# Substitutions in a minibinder against an ACT domain-containing protein

The target was an ACT domain-containing protein from Euryarchaeota.

Target sequence: MRTYDLIKIKNKGIIELPEDIALELGIVEGAYLLAEIDEKDKELSFERIALPGKDLVEINAVLEDKPGVLAKIASEFGKQNINILFNESDELEYGNLAALVVIVDISKSKISLEELEKHLKSMEFVKELEVKKID

Starting binder: ERERERERVVYVELEVNGKIFPVRMTQKGGRKRHRVLVNDDNDDDVDDDTYLILNELIASLMSLLFGF

Predicted structure:
């Protein structure tokens, strides 16, 4: 496969990939792309994070910044057969609070999204939780 | 020359129950910000404990590499 291609934008916000590139990279209808944005260098990179048929959910949380909190949350997802495809953490308040963003695949989850949300909110170290679906 | 925020990037392939999971781990600003991306191109069912094992392996790697 070639390592570059020139793509002209025809409509604002729409990137049309040549069919051969899209097929080779598995960028097909129903797949999910993760966009990583570097505003400083004006770079946008995409990775196909999920095949068609996956059911992705973004979960945003504010957590107590204590040892083992991330590992415990990751374990809870794993117990429910939920794969974590992306996570990003950042300190919100020095030594006290952290922000966590996860994108999870719930297509094989043992529990419903409602039950998962209720369970996560019940954890003492979870201070805020928001679930976002991509529509 | 403008100073760039330091990044550490680690790529690994984790094998769990015969399935391959490529993982990219990025740390920015020391221990304060990190990002993990997991590629799951497996198109079949995985064993019941696969994601539990995978998630625990990733947490262990983060602790070892980034000092948690």
């Amino acid at each position: 496969m070639r390592t570059y291609d020139l793509i002209k934008i025809k409509n604002k916000g729409i990137i049309e990939l040549p069919e051969d590139i899209a097929l080779e990279l598995g960028i097909v209808e129903g797949a999910y792309l993760l966009a990583e944005i570097d505003e400083k260098d004006k770079e946008l990179s995409f990775e196909r994070i999920a095949l068609p048929g996956k059911d992705l959910v973004e979960i945003n949380a504010v957590l107590e910044d204590k040892p083992g909190v991330l590992a415990k949350i990751a374990s809870e997802f794993g117990k429910q057969n939920i794969n974590i495809l992306f996570n990003e953490s950042d300190e919100l308040e020095y030594g006290n609070l952290a922000a966590l963003v996860v994108i999870v695949d719930i297509s094989k989850s043992k529990i419903s999204l409602e039950e998962l949300e209720k369970h996560l909110k019940s954890m003492e170290f979870v201070k805020e939780l928001e679930v976002k679906k991509i529509d | 020359e403008r100073e760039r925020e330091r990044e550490r990037v680690v790529y690994v392939e984790l094998e769990v129950n015969g399935k391959i999971f490529p993982v990219r781990m990025t740390q920015k600003g020391g221990r304060k910000r990190h990002r993990v991306l997991v590629n799951d191109d497996n198109d079949d069912d995985v064993d019941d404990d696969t994601y539990l094992i995978l998630n625990e392996l990733i947490a262990s790697l983060m602790s070892l590499l980034f000092g948690f």

All structures and outcomes here were predicted by computation, and none was checked by experiment.

## Trial 1: valine 38 to isoleucine and leucine 64 to alanine

The binder's loop residue Val38 only grazed target Ile49, and its helix residue Leu64 had no lasting contact. The double variant's predicted affinity, set against the starting design, came out even, so the start remained the parent, the design to beat. Ile38 packed against target Arg48, Ile49, Ala50 and Leu51, while Ala64 made no steady contact. The extra packing brought no net gain in this pairing.

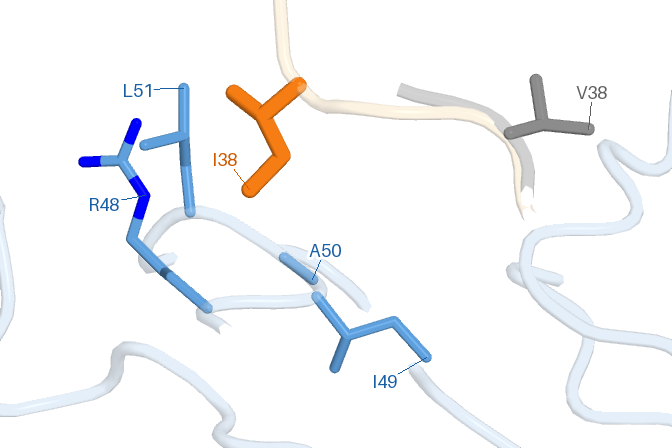
Valine 38 to isoleucine, with the old side chain gray, the new one orange, and target Arg48 through Leu51 blue. Dashes in these pictures mark polar contacts in a single prediction; the description keeps to bonds found in a majority of the models.

## Trial 2: valine 36 to glutamine

Val36, on the binder's third strand, scarcely reached target Leu85. Upon substitution to glutamine, the complex was predicted to form more readily, and this variant became the parent. Gln36 hydrogen-bonded to target Asn83 and the Ile84 backbone, and both packed and paired backbones with Leu85. Binder His34 gained a bond to the same Ile84 backbone, although binder Asp45 lost its salt bridge to target Lys108. A longer side chain ending in an amide probably suited the exposed polar groups along this strand.

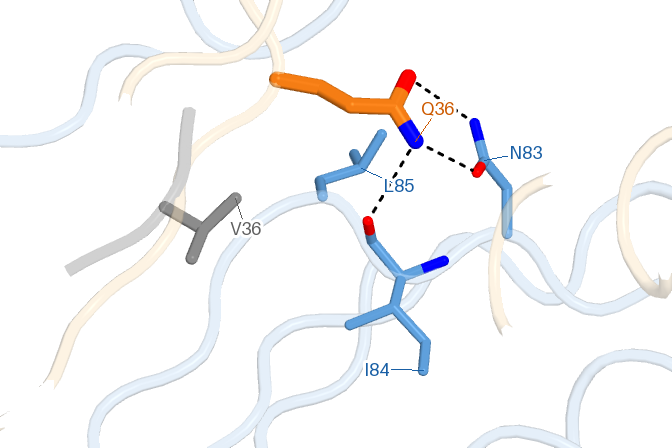
Valine 36 to glutamine, beside target Asn83, Ile84 and Leu85.

## Trial 3: leucine 37 to valine

Leu37, in the following binder loop, had no steady partner on the target. The valine variant's modelled grip was no tighter or looser than before, and leucine stayed. Val37 found no partner either, which likely explained the indifference.

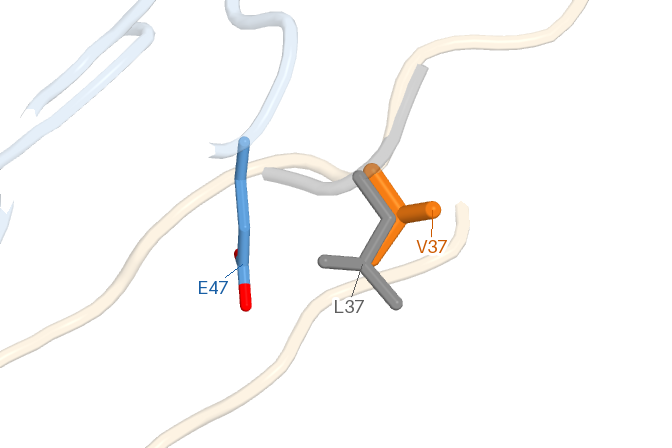
Leucine 37 to valine, near target Glu47.

## Trial 4: aspartate 44 to glutamate and asparagine 55 to methionine

Binder loop residue Asp44 formed a salt bridge with target Lys54. Asn55, in the binder's helix, lay against target Ala74 and Ile84 and hydrogen-bonded to the Ile82 backbone. Honestly, the double mutant looked like a step backward in the predictions. Glu44 traded the salt bridge for a backbone hydrogen bond to target Lys108, and Met55 kept the packing without the hydrogen bond. Either polar loss could have been responsible.

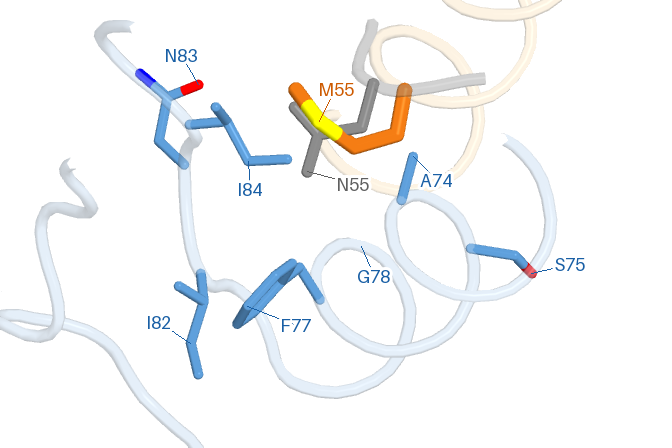
Asparagine 55 to methionine, with target residues including Ala74, Ile82 and Ile84.

## Trial 5: phenylalanine 68 to tyrosine

The binder's C-terminal Phe68 rested on target Leu70. The tyrosine variant was predicted to bind as tightly as the parent and was not kept. Tyr68 made the same contact, and its added hydroxyl apparently found no steady partner.

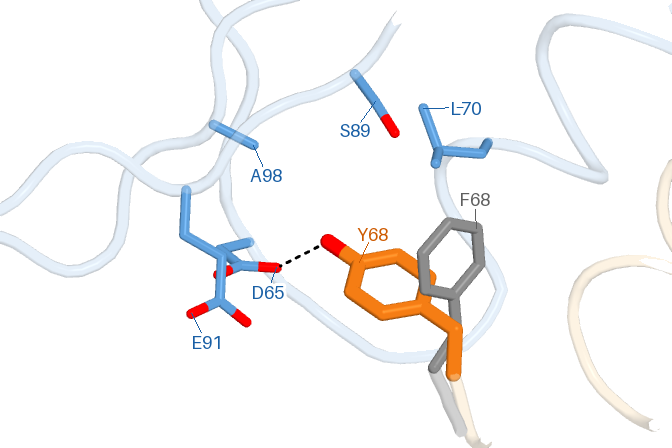
Phenylalanine 68 to tyrosine, with target residues including Leu70, Ser89 and Glu91.

## Trial 6: tyrosine 51 to glutamate

Tyr51, in the binder's helix, covered target Asn81, Ile82 and Asn83. In silico, the glutamate variant's affinity declined sharply relative to the parent. It could not be placed reliably on the target, so its contacts were unknown. Plausibly, a broad ring had anchored the helix in a way that a small charged group could not.

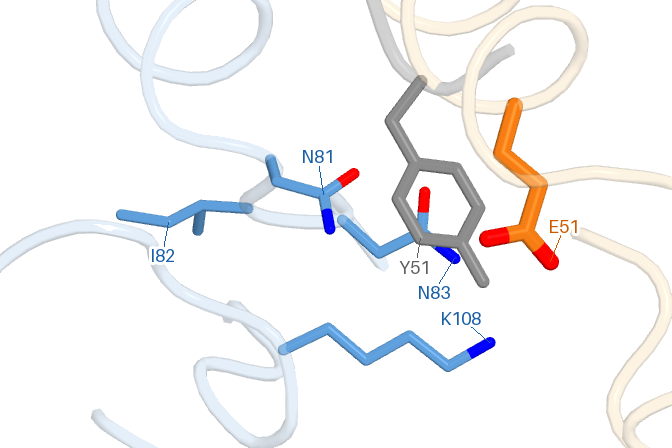
Tyrosine 51 to glutamate, with target Asn81, Ile82, Asn83 and Lys108.

## Trial 7: leucine 52 to aspartate

Binder Leu52 packed helix to helix against target Ser75 and Gly78. The aspartate variant's computed affinity came out behind the parent's. Asp52 touched only Gly78, and binder Glu56 lost its hydrogen bond and packing with target Ser75. A short carboxylate was probably a poor cover for this surface, and costly to shield from water.

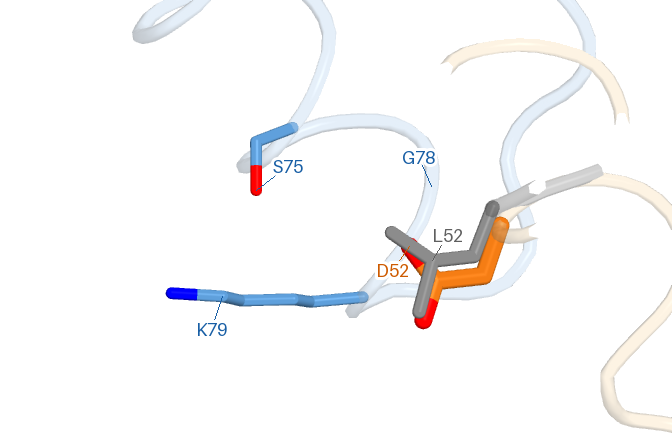
Leucine 52 to aspartate, facing target Ser75, Gly78 and Lys79.

## Trial 8: arginine 2 to histidine and histidine 34 to tryptophan

In the parent, loop residue Arg2 had no stable target contact. His34, on the binder's third strand, packed against target Ile84 and Asn87, hydrogen-bonded to the Ile84 backbone and paired backbones with Asn87. With both substitutions, the modelled complex formed more readily, and both were carried forward. His2 made no steady contact, while Trp34 kept the packing and pairing but lost the Ile84 bond. The larger ring seemed the likelier cause, though neither substitution was tried alone.

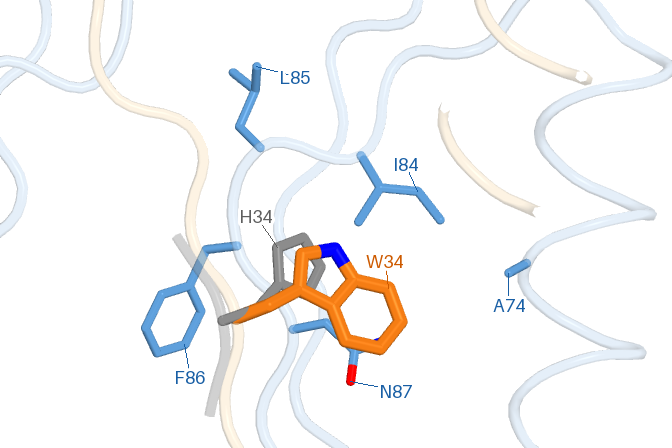
Histidine 34 to tryptophan, beside target Ala74 and Ile84 through Asn87.

## Trial 9: lysine 32 to histidine

Lys32, on the binder's third strand, paired backbones with target Ser89. The histidine variant's predicted grip was about the same as before, so lysine stayed. His32 preserved the pairing, as might be expected of a main-chain contact.

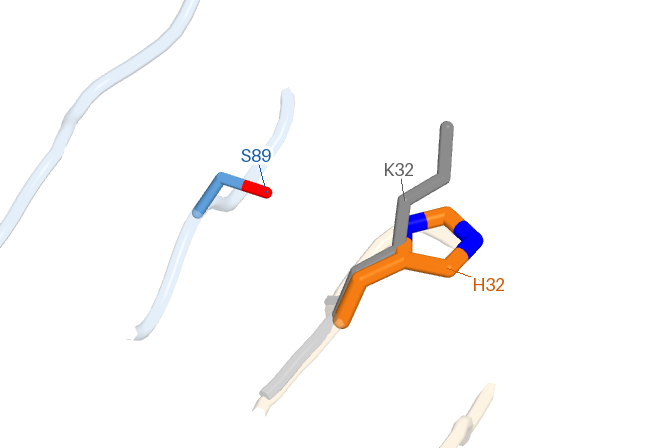
Lysine 32 to histidine, opposite target Ser89.

## Trial 10: leucine 37 to methionine

The binder's loop residue Leu37 now just brushed target Glu47. Honestly, the methionine mutant looked like a wash in the model and was set aside. Met37 made the same marginal contact, again suggesting that this side chain contributed little.

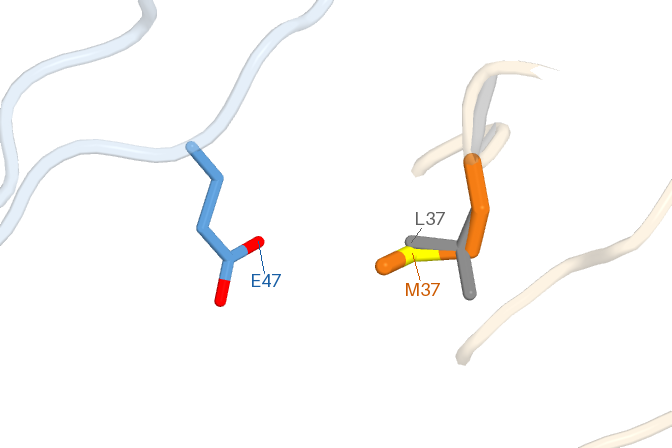
Leucine 37 to methionine, near target Glu47.

## Trial 11: tryptophan 34 to tyrosine and aspartate 44 to glutamate

Binder Trp34 lay on target Ile84 and Asn87, while binder Asp44 made a salt bridge to target Lys54 and a backbone hydrogen bond to Lys108. The double variant was predicted to bind less tightly than the parent. Tyr34 kept tryptophan's contacts, but Glu44 lost both of aspartate's, although binder Asp45 regained its bridge to target Lys108. The smaller ring, the longer acid or both may have been to blame.

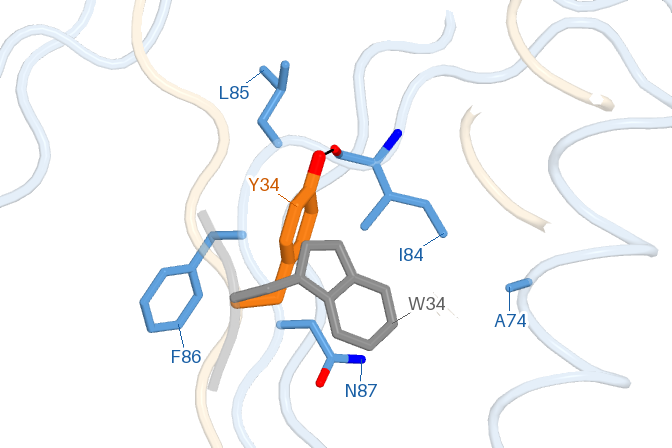
Tryptophan 34 to tyrosine, beside target Ala74 and Ile84 through Asn87.

## Trial 12: tryptophan 34 to phenylalanine and valine 38 to asparagine

Binder Trp34 met target Ile84 and Asn87, and binder Val38 by now nestled against target Arg48 through Leu51. In silico, the double variant's affinity fell far below the parent's. Phe34 retained the packing and backbone pairing, whereas Asn38 had no lasting contact. Putting a polar amide on a largely nonpolar patch probably hurt, but the smaller ring could have contributed too.

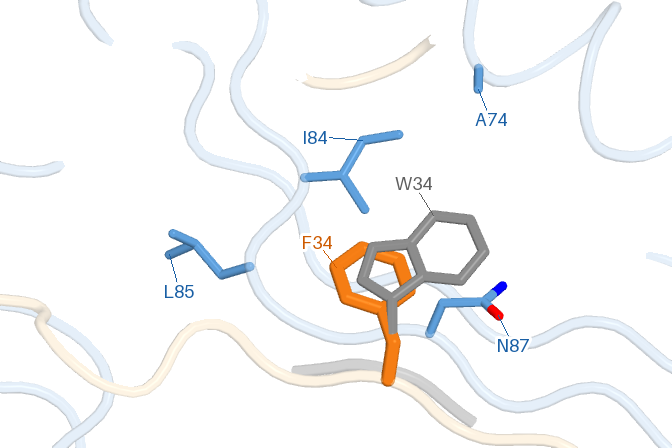
Tryptophan 34 to phenylalanine, with target Ala74, Ile84, Leu85 and Asn87.

## Trial 13: glycine 30 to glutamine

Gly30, in a binder loop, skimmed target Ser89, Asp90 and Glu91. The glutamine variant's predicted affinity came out even with the parent's, and glycine stayed. Gln30 leaned on Glu91, a contact perhaps too peripheral to matter.

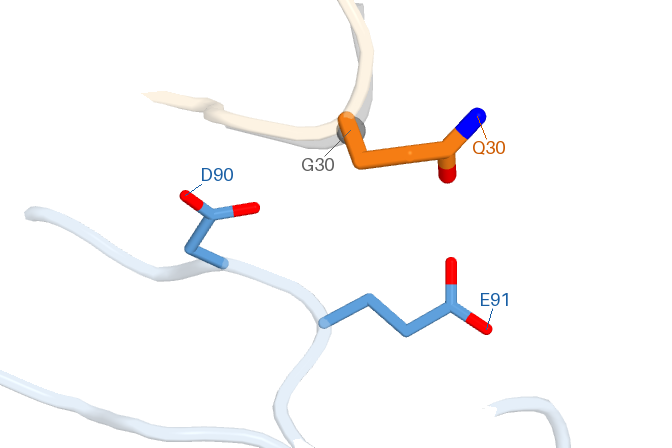
Glycine 30 to glutamine, near target Asp90 and Glu91.

## Trial 14: valine 38 to lysine

The binder's loop residue Val38 sat against target Arg48, Ile49, Ala50 and Leu51. Upon substitution to lysine, the complex was predicted to form less readily. Lys38 only grazed Arg48 and Ile49. Elsewhere, binder Arg24 lost its salt bridge to target Glu47, and binder Asn55 its bond to target Ile82. A positive charge likely fitted poorly on nonpolar residues next to an arginine.

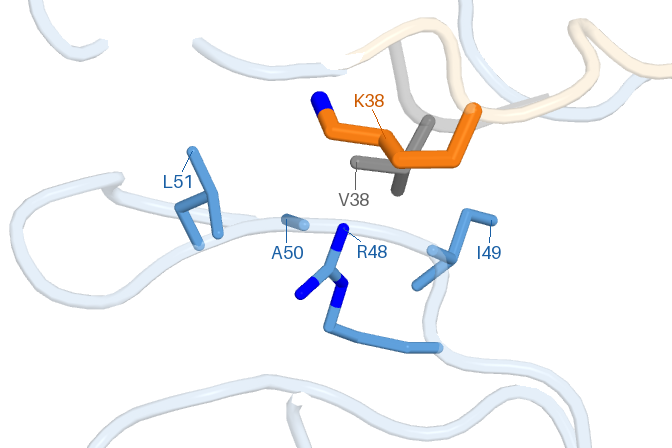
Valine 38 to lysine, beside target Arg48 through Leu51.

## Trial 15: phenylalanine 68 to tyrosine

Binder Phe68 still rested on target Leu70, but the parent had acquired His2 and Trp34 since trial 5. The tyrosine variant's modelled grip was tighter than before, and it became the parent. Tyr68 kept the packing and hydrogen-bonded to target Asn87, while binder Arg31 gained a backbone hydrogen bond to target Asp90. Because Trp34 also touched Asn87, it may have helped position a partner for the hydroxyl, giving a once neutral substitution something to do.

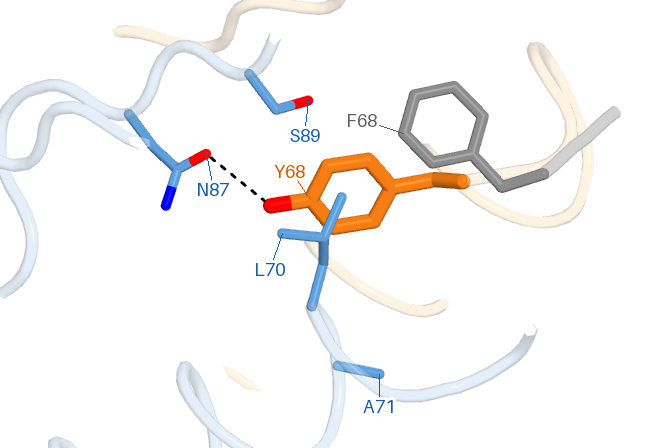
Phenylalanine 68 to tyrosine, with target Leu70, Ala71, Asn87 and Ser89.

## Trial 16: tryptophan 34 to leucine

Binder Trp34 packed against target Ile84 and Asn87 and paired backbones with the latter. Honestly, the leucine mutant looked like a big step backward in the predictions. Leu34 kept only the pairing. Binder Arg35 also lost its packing with target Phe86, as did binder Leu52 and Glu56 with target Ser75. The large ring therefore seemed to support both strand and helix contacts, a job that hydrophobicity alone did not do.

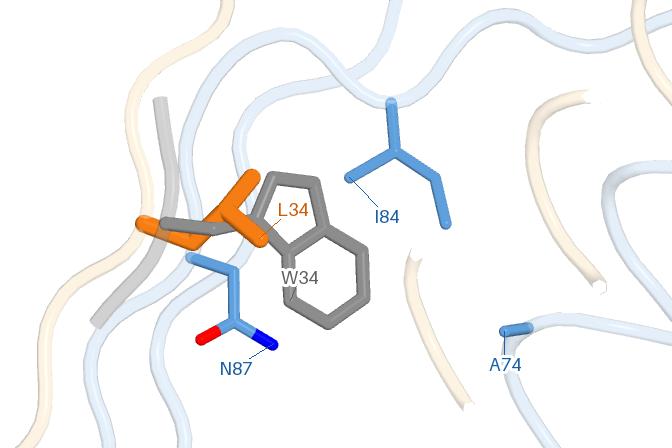
Tryptophan 34 to leucine, with target Ala74, Ile84 and Asn87.

## Trial 17: lysine 32 to leucine

The binder's strand residue Lys32 met target Ser89 through the backbone. The leucine variant was predicted to bind less tightly than the parent. Leu32 kept that pairing, but hydrogen bonds from binder Arg31 to target Asp90 and from binder Tyr68 to target Asn87 disappeared. Histidine had been tolerated in an earlier parent, so this site may have preferred a polar residue, though its own contacts did not show why.

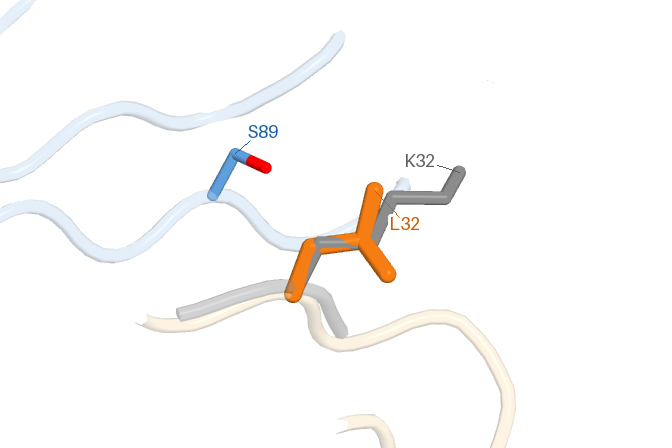
Lysine 32 to leucine, opposite target Ser89.

## Trial 18: tyrosine 51 to glutamine and asparagine 55 to leucine

In the binder's helix, Tyr51 covered target Asn81 through Asn83. Its neighbour Asn55 packed against target Ala74 and Ile84 and hydrogen-bonded to the Ala74 and Ile82 backbones. In silico, the double variant's affinity declined steeply relative to the parent. No trustworthy bound arrangement emerged. Losing the ring at 51 probably hurt, as in trial 6, but leucine could not have made asparagine's side-chain hydrogen bonds either.

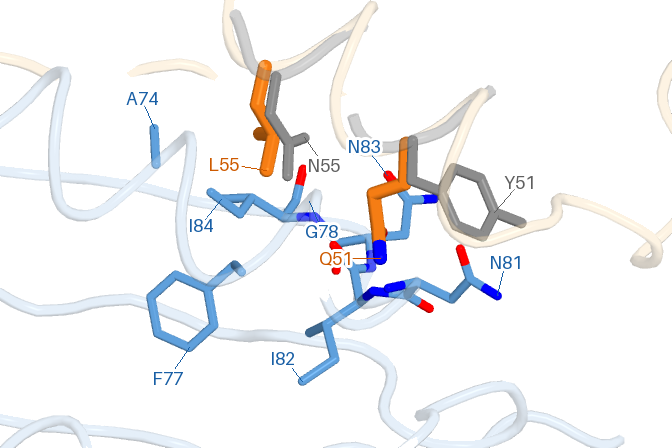
Tyrosine 51 to glutamine and asparagine 55 to leucine, overlaid on the parent's pose near target Ala74 and Asn81 through Ile84.

## The final design and what this target wanted

The best design came from trial 15 and was predicted to bind far better than the start. It carried arginine 2 to histidine, histidine 34 to tryptophan, valine 36 to glutamine and phenylalanine 68 to tyrosine.

Final binder: EHERERERVVYVELEVNGKIFPVRMTQKGGRKRWRQLVNDDNDDDVDDDTYLILNELIASLMSLLFGY

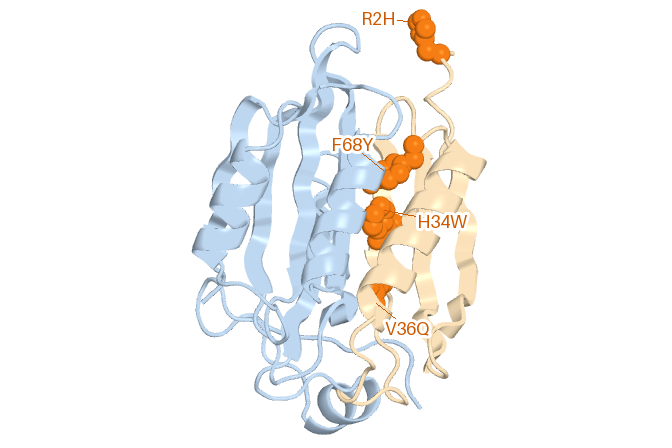
The final complex, with the target pale blue, the binder pale orange and the substituted side chains as orange spheres.

The predictions favored a binder strand paired with target Leu85, Asn87 and Ser89, carrying tryptophan at 34 for packing and glutamine at 36 for hydrogen bonds. In that setting, tyrosine at binder position 68 linked target Leu70 and Asn87. Salt bridges surrounded this core, from binder Arg24, Arg33 and Arg35 to target glutamates, and from binder Asp40 and Asp44 to target Arg48 and Lys54.

On the binder's helix, the predictions favored tyrosine at 51, leucine at 52 and probably asparagine at 55, and in its loop a branched nonpolar residue at 38. They disfavored acids at 51 or 52, lysine at 38, and leucine at 32 or 34. Smaller rings at 34, asparagine at 38, glutamate at 44 and nonpolar residues at 55 also looked risky, though those substitutions were tried only in pairs.